The target is a bacterial protein containing a Tex-like N-terminal domain, and the sequence used may cover only part of it.

Target sequence: MTHATQIAHLLKVKETQVTAVIELLDHGNTIPFISRYRKEATGSLDEEQIRQIEEQLNKLRALDERRSTILESIASQEKLTPELKKAINAASTLTELEDLYLPYKPKRRTRAMIARERGLEPLAEFIWAVGEQANGRSNCRPLYK

Starting minibinder, 83 residues: DGPFLRLAKAWPDNFDSQARLARILLRIYRRLKEEGASKAIIFDIEKALNHVLQKMAEFLTPENPENERIFMELLKEFIRLQQ

Predicted complex (target, then binder):
Amino acid sequence: MTHATQIAHLLKVKETQVTAVIELLDHGNTIPFISRYRKEATGSLDEEQIRQIEEQLNKLRALDERRSTILESIASQEKLTPELKKAINAASTLTELEDLYLPYKPKRRTRAMIARERGLEPLAEFIWAVGEQANGRSNCRPLYK
Amino acid sequence: DGPFLRLAKAWPDNFDSQARLARILLRIYRRLKEEGASKAIIFDIEKALNHVLQKMAEFLTPENPENERIFMELLKEFIRLQQ
């Protein structure tokens, strides 16, 4: 089902009207310009109807973009099964997508990871090793241990 | 942005200059349509024409109705060529 079909059903307008609005928006036309000067193209949709179409289009495009990102991320981990792909493609909300993606999310960079990228990793490990041998810093452990 | 849209965004920001550019772009657009130019080139010049027409619309005032007449003429020609 296309974005135009979904939006037309939701907003109770004709699919041809939604398609015209989408094309005009994608060509860089502003909503006030469309409502005033392109009435024949849109079947005389008013500014609020055009704004609602834009809002729904943005939501649907963002959902598609997030779905594509999630699929790429899971595929790059070599964990994208046919069943998981089918579930991700069937998801109709951002919440459903994020719930399916949660087990596969990359971890946030930590201060230790940033220091390692800047060439400070050997210093961090030395400090931890000294703390492990010293009587006052026994709770310091190497990150990977 | 393709080359036509970049040109339109750099063009002098006043009604007369924008109207002159619109006439130039419409002549080029007509020839591109007649010659069967690629969808990418057609999309770029259509975006440029939309940009120019929207700039012209921003300059319309009740005190200068001739500008509205010129704008509507150019808009109607653009719509005709899109068909």

The site comprises target residues D26, H27, F33, Y37 and R38 in helices, with N29 and T30 in a loop. At the start, binder helix 3 runs past target H27 and the loop to F33 and Y37, while helix 4 meets those rings and target R38. Every structure and binding effect here is a computed estimate, presumably reasonable but never measured.

## Design 1: L75H

The predicted outcome of L75H is a loss in target engagement. Binder L75, in helix 4, rests against target Y37. Histidine also reaches target F33, but its more polar ring probably suits this aromatic surface less well.

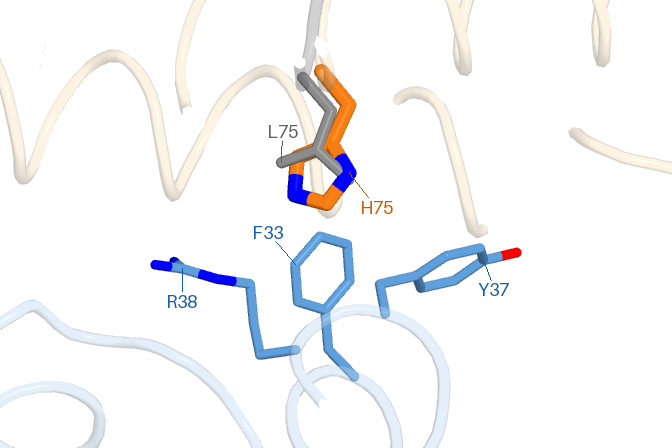
L75H beside target F33, Y37 and R38, with the old side chain gray, the new one orange and target residues blue. Only one of the repeated predictions is pictured each time, with dashes for its possible hydrogen bonds; the text follows the consensus of the predictions, so the two can differ.

## Design 2: L53D/L75F

With L53D/L75F, modelled binding is far looser. Binder L53 in helix 3 grazes target F33 and L75 meets Y37, but the variant cannot be placed reliably. Either a charge beside the aromatic patch or extra bulk could be responsible.

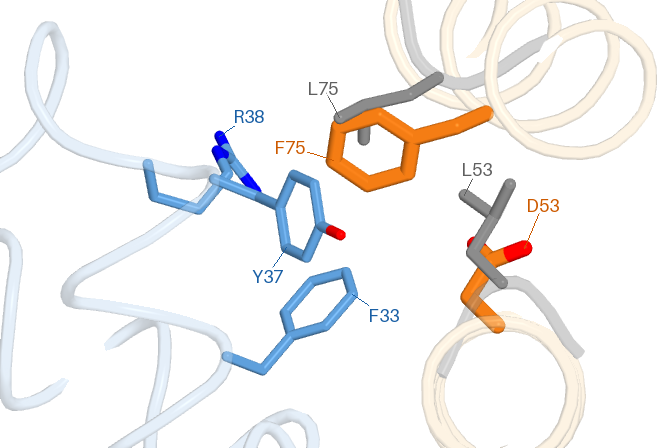
L53D/L75F with target F33, Y37 and R38.

## Design 3: N50S/H51N

All told, N50S/H51N is predicted to bind more strongly and becomes the parent sequence. In helix 3, N50 lies against target N29, whereas the smaller serine only brushes H27 and N29. Binder position 51 has no lasting contact before or after. Binder F43 gains target D26, suggesting that the helix settles differently, though neither mutation can be credited alone.

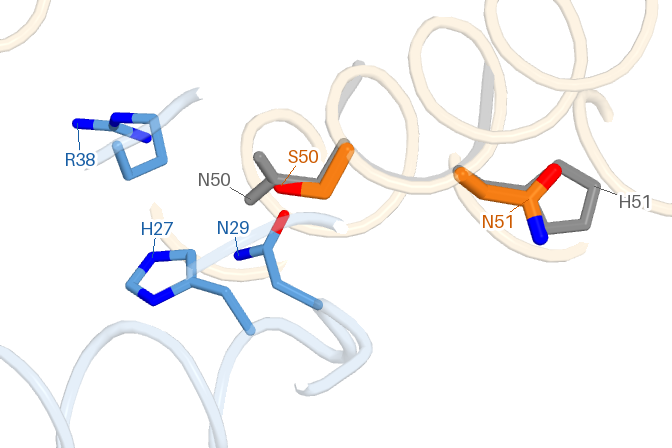
N50S/H51N with target H27, N29 and R38.

## Design 4: F43Y

According to the prediction, F43Y makes the binder worse at holding the target. F43, in helix 3, leans on target D26 and H27. Tyrosine keeps H27 but trades the D26 packing for a hydrogen bond to its backbone, which may not repay stripping water from the hydroxyl.

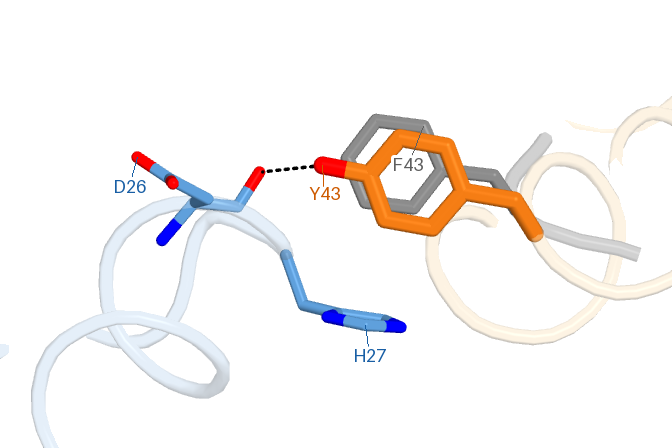
F43Y with target D26 and H27.

## Design 5: S50E/Q82I

By the model's reckoning, S50E/Q82I is a much weaker binder than the parent sequence, with no dependable placement. Isoleucine cannot make the hydrogen bond from Q82, in helix 4, to target R38. Glutamate adds length and charge near target H27 and N29, so either mutation could matter.

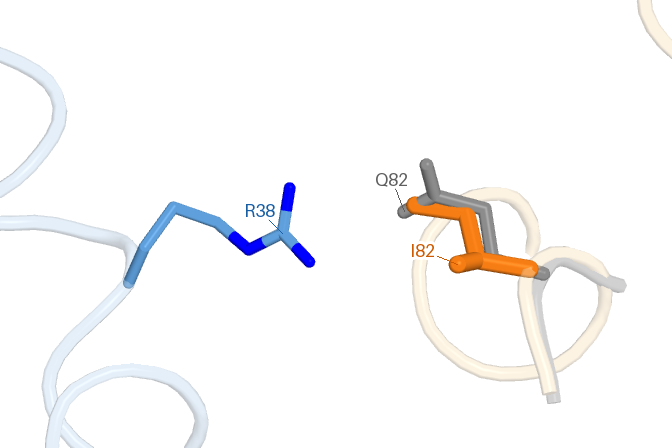
Q82I laid onto the earlier pose, with target R38.

## Design 6: L75M/Q82R

The computed outcome of L75M/Q82R is a large loss in engagement. The parent's L75 contacts target Y37 and its Q82 bonds to R38, but the variant's position is uncertain. Repulsion between arginines is plausible, though methionine may contribute.

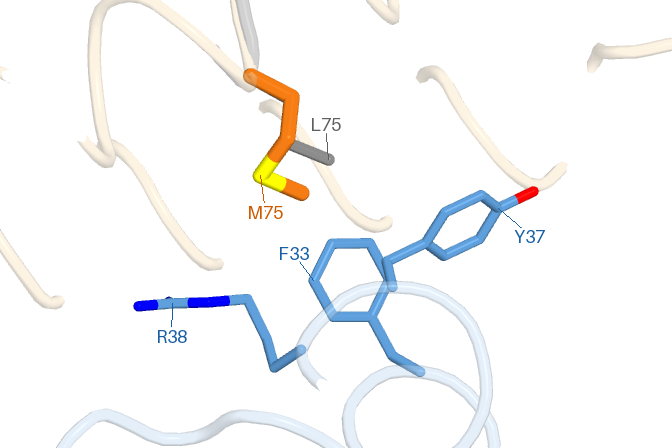
L75M laid onto the earlier pose, with target F33, Y37 and R38.

## Design 7: L53M/F71M

With L53M/F71M, predicted binding is looser. Binder M53 meets target F33 more fully than leucine does, while position 71 in helix 4 keeps target Y37 but loses F33. The added packing may not replace a ring that spans the patch.

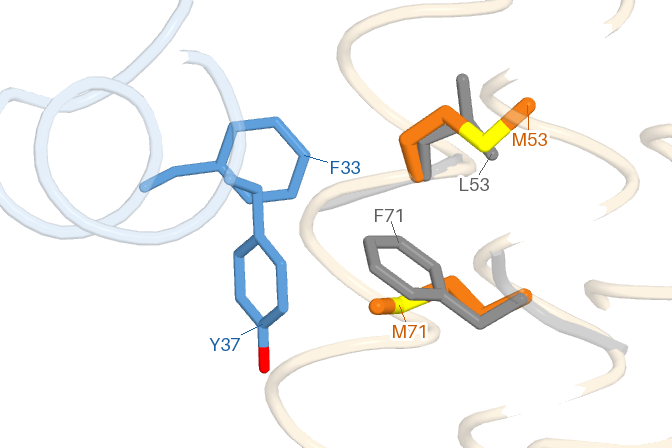
L53M/F71M with target F33 and Y37, the old binder laid onto the new pose.

## Design 8: Q82E

Overall, Q82E is expected to bind more strongly, and it joins the parent sequence. The hydrogen bond to target R38 becomes a salt bridge. Glutamate has nearly the shape of glutamine, so the complementary charge is the likely benefit.

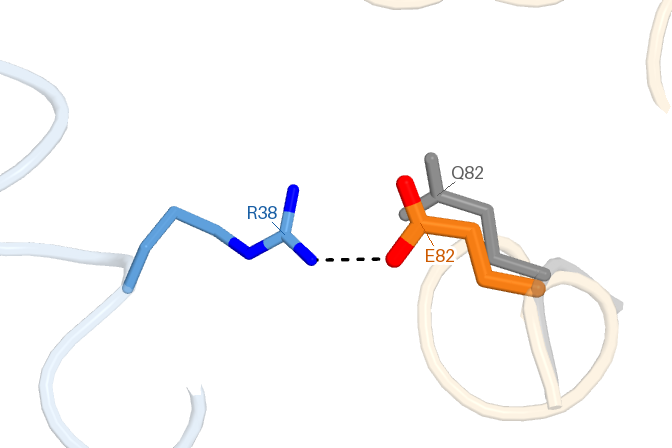
Q82E with target R38.

## Design 9: Q54N

The prediction has Q54N making the binder far worse at holding the target. Q54, in helix 3, hydrogen-bonds to the backbone of target G28 and T30 and to the T30 side chain, and lies against N29 and F33. Asparagine keeps the amide with less reach, but no trustworthy pose shows why it fares badly in this sequence.

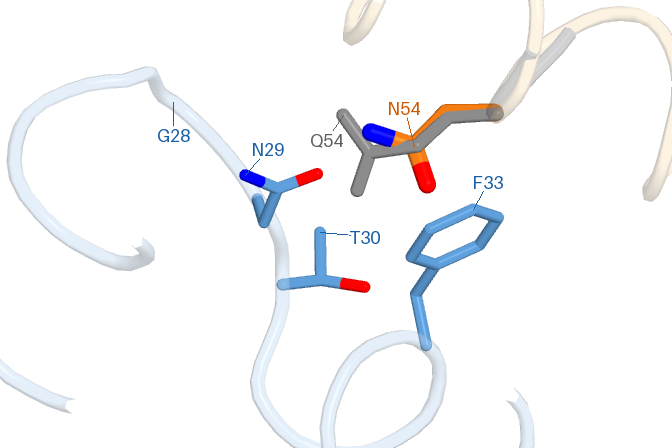
Q54N laid onto the earlier pose, with target G28, N29, T30 and F33.

## Design 10: Q54Y/A57S

The model rates Q54Y/A57S a much weaker binder and finds no convincing arrangement. Tyrosine probably cannot reproduce the amide's bonds to the target loop, and serine adds polarity where A57, in helix 3, meets target F33. Their effects cannot be separated.

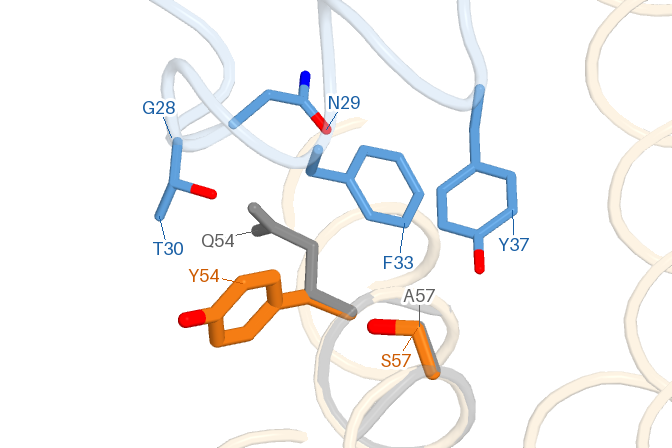
Q54Y/A57S laid onto the earlier pose, with target G28, N29, T30, F33 and Y37.

## Design 11: F78R

For F78R, the predicted outcome is a large loss, leaving the binding geometry unresolved. F78, in helix 4, only skims target R38, but arginine here may repel it or disturb the binder's own packing.

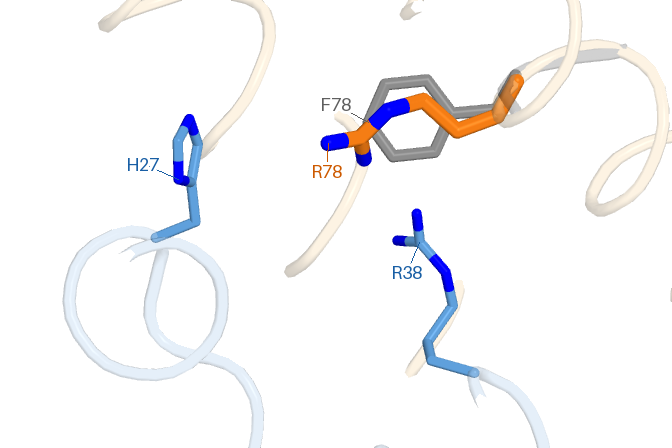
F78R laid onto the earlier pose, with target H27 and R38.

## Design 12: L53W

With L53W, computed binding is looser. Tryptophan presses on target F33, which leucine hardly reaches, but binder A57 and F71 lose that ring. Binder Q54 swaps its bond to target G28 for one to N29, and binder S50 engages H27 and N29. The bulky indole seems to displace its neighbours.

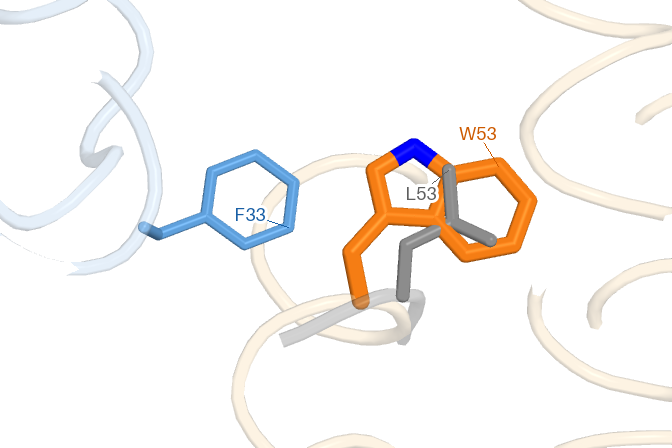
L53W with target F33.

## Design 13: Q54R/L75G

All told, Q54R/L75G is predicted to bind far more weakly, without a settled pose. Arginine replaces the amide bonded to the target loop, while glycine removes the side chain against target Y37 and may loosen helix 4. Either could explain the loss.

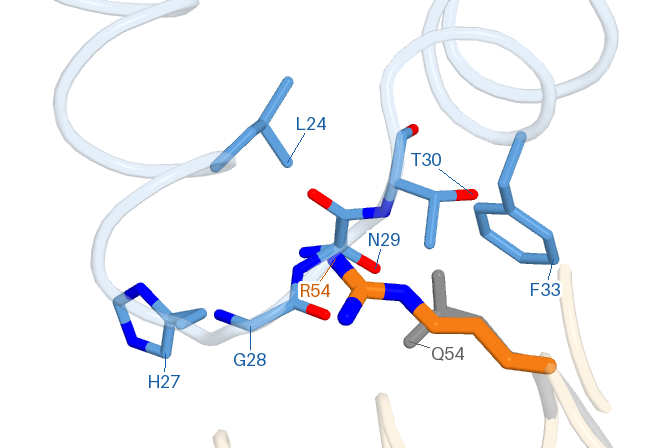
Q54R laid onto the earlier pose, with target L24, H27, G28, N29, T30 and F33.

## Design 14: K47R/F71M

According to the prediction, K47R/F71M weakens the binder's hold. Position 47 in helix 3 touches target H27 with either side chain, while binder M71 again keeps Y37 and loses F33. That repetition casts suspicion on F71M without isolating it.

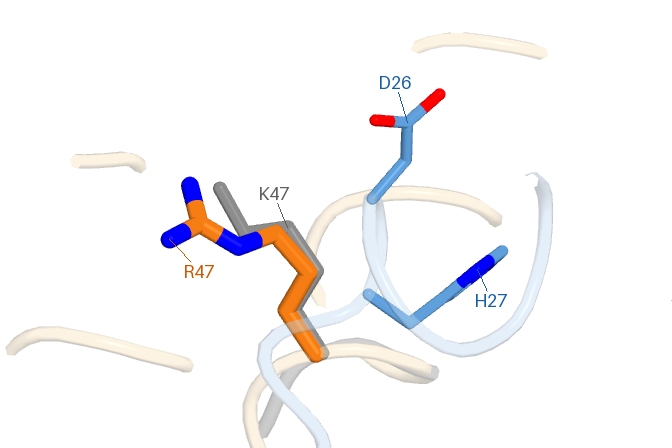
K47R with target D26 and H27.

## Design 15: Q54N/M72Q

By the model's reckoning, Q54N/M72Q is a stronger binder, and both mutations enter the parent sequence. Binder N54 gives up target G28, hydrogen-bonds to N29, and retains the T30 bonds and F33 contact. In helix 4, Q72 scarcely reaches target Y37, where methionine rests in the parent. Binder S50 and L53 now sit against target H27 and F33, respectively.

Design 9 puts Q54N alone into the same parent, so M72Q accounts for the reversal. The contacts do not explain how, and M72Q alone is untested.

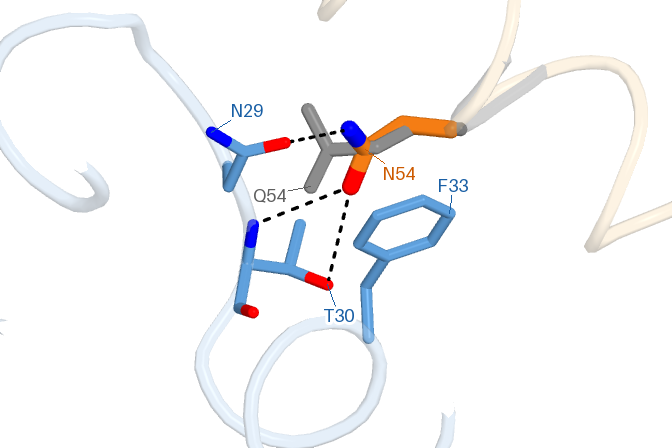
Q54N with target N29, T30 and F33, the old binder laid onto the new pose.

## Design 16: R27K/E82K

The modelled outcome of R27K/E82K is a large loss, with no reliable complex. Binder R27, in helix 2, has no persistent target contact. The likelier cause is E82K, which puts a positive charge in place of target R38's salt-bridge partner.

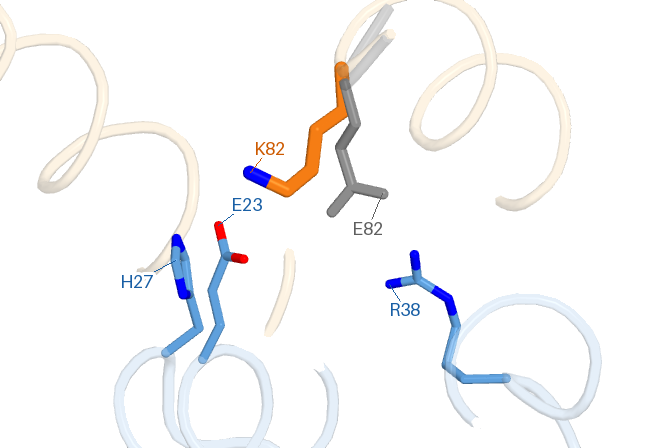
E82K laid onto the earlier pose, with target E23, H27 and R38.

## Design 17: N54H/F59M

With N54H/F59M, expected binding is far looser and the placement doubtful. Histidine may not match asparagine's bonds to target N29 and T30. Binder F59, in helix 3, makes no steady contact, but replacing it could affect the fold.

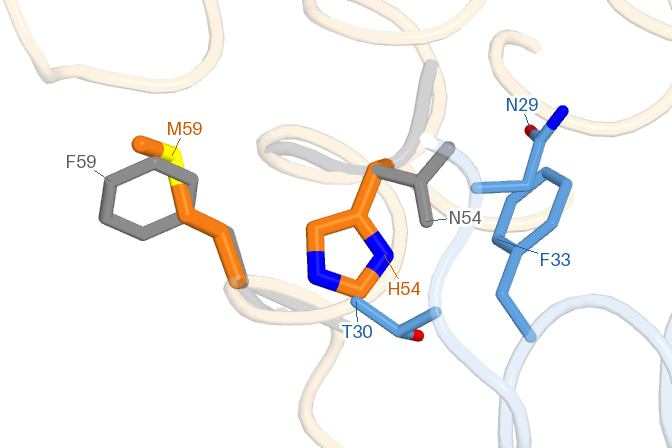
N54H/F59M laid onto the earlier pose, with target N29, T30 and F33.

## Design 18: R6E

Overall, R6E is predicted to bind about as well as the parent sequence and is not kept. Neither side chain at this helix 1 position consistently touches the target. Binder F43 loses target D26 at no evident cost.

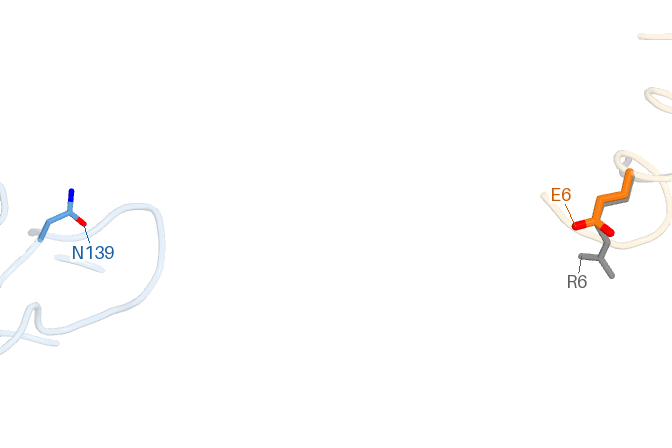
R6E with target N139.

## Design 19: L32F/F71L

According to the prediction, L32F/F71L makes the binder far worse at holding the target. Binder L71 keeps target Y37 but loses F33. The pose shifts, with binder N54 settling against target N29 and binder F43 leaving D26. Position 32 in helix 2 has no steady target contact either way, though added bulk there could alter the fold.

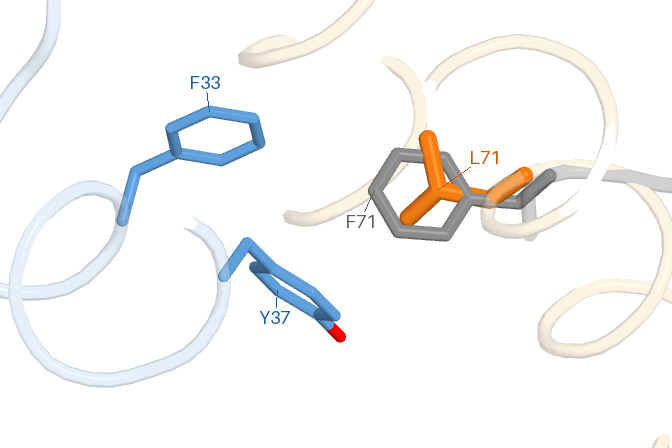
F71L with target F33 and Y37.

## The resulting binder

The best design is design 15, which carries N50S/H51N/Q54N/M72Q/Q82E. It is predicted to bind far better than the start, with a confidently modelled interface.

Final sequence: DGPFLRLAKAWPDNFDSQARLARILLRIYRRLKEEGASKAIIFDIEKALSNVLNKMAEFLTPENPENERIFQELLKEFIRLEQ

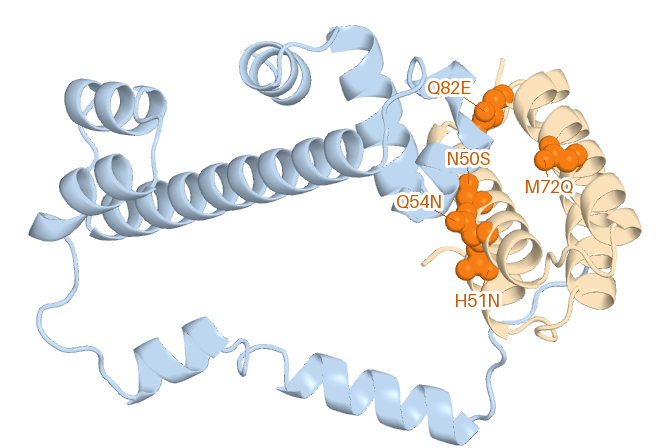
The final complex, with the target pale blue, the binder pale orange and side chains that differ from the start as orange spheres.

## What this target wants

The predictions favor an interface carried by binder helices 3 and 4. Around target H27 sit binder F43, E46, K47 and S50, with E46 supplying a hydrogen bond and phenylalanine preferred to tyrosine at 43. For the target loop at N29 and T30, they favor an amide at binder position 54: glutamine, or asparagine when accompanied by Q72.

Target F33 and Y37 are best served by nonpolar binder residues L53, A57, F71 and L75. Every design replacing one of these fares worse, although most carry a second mutation. Target R38 favors glutamate at binder position 82, with I79 packed alongside.

The predictions argue against positive charge at binder positions 78 and 82, tryptophan at 53 and histidine at 75. Less directly, the paired mutations also warn against bulky residues at 54 and against losing the aromatic ring at 71.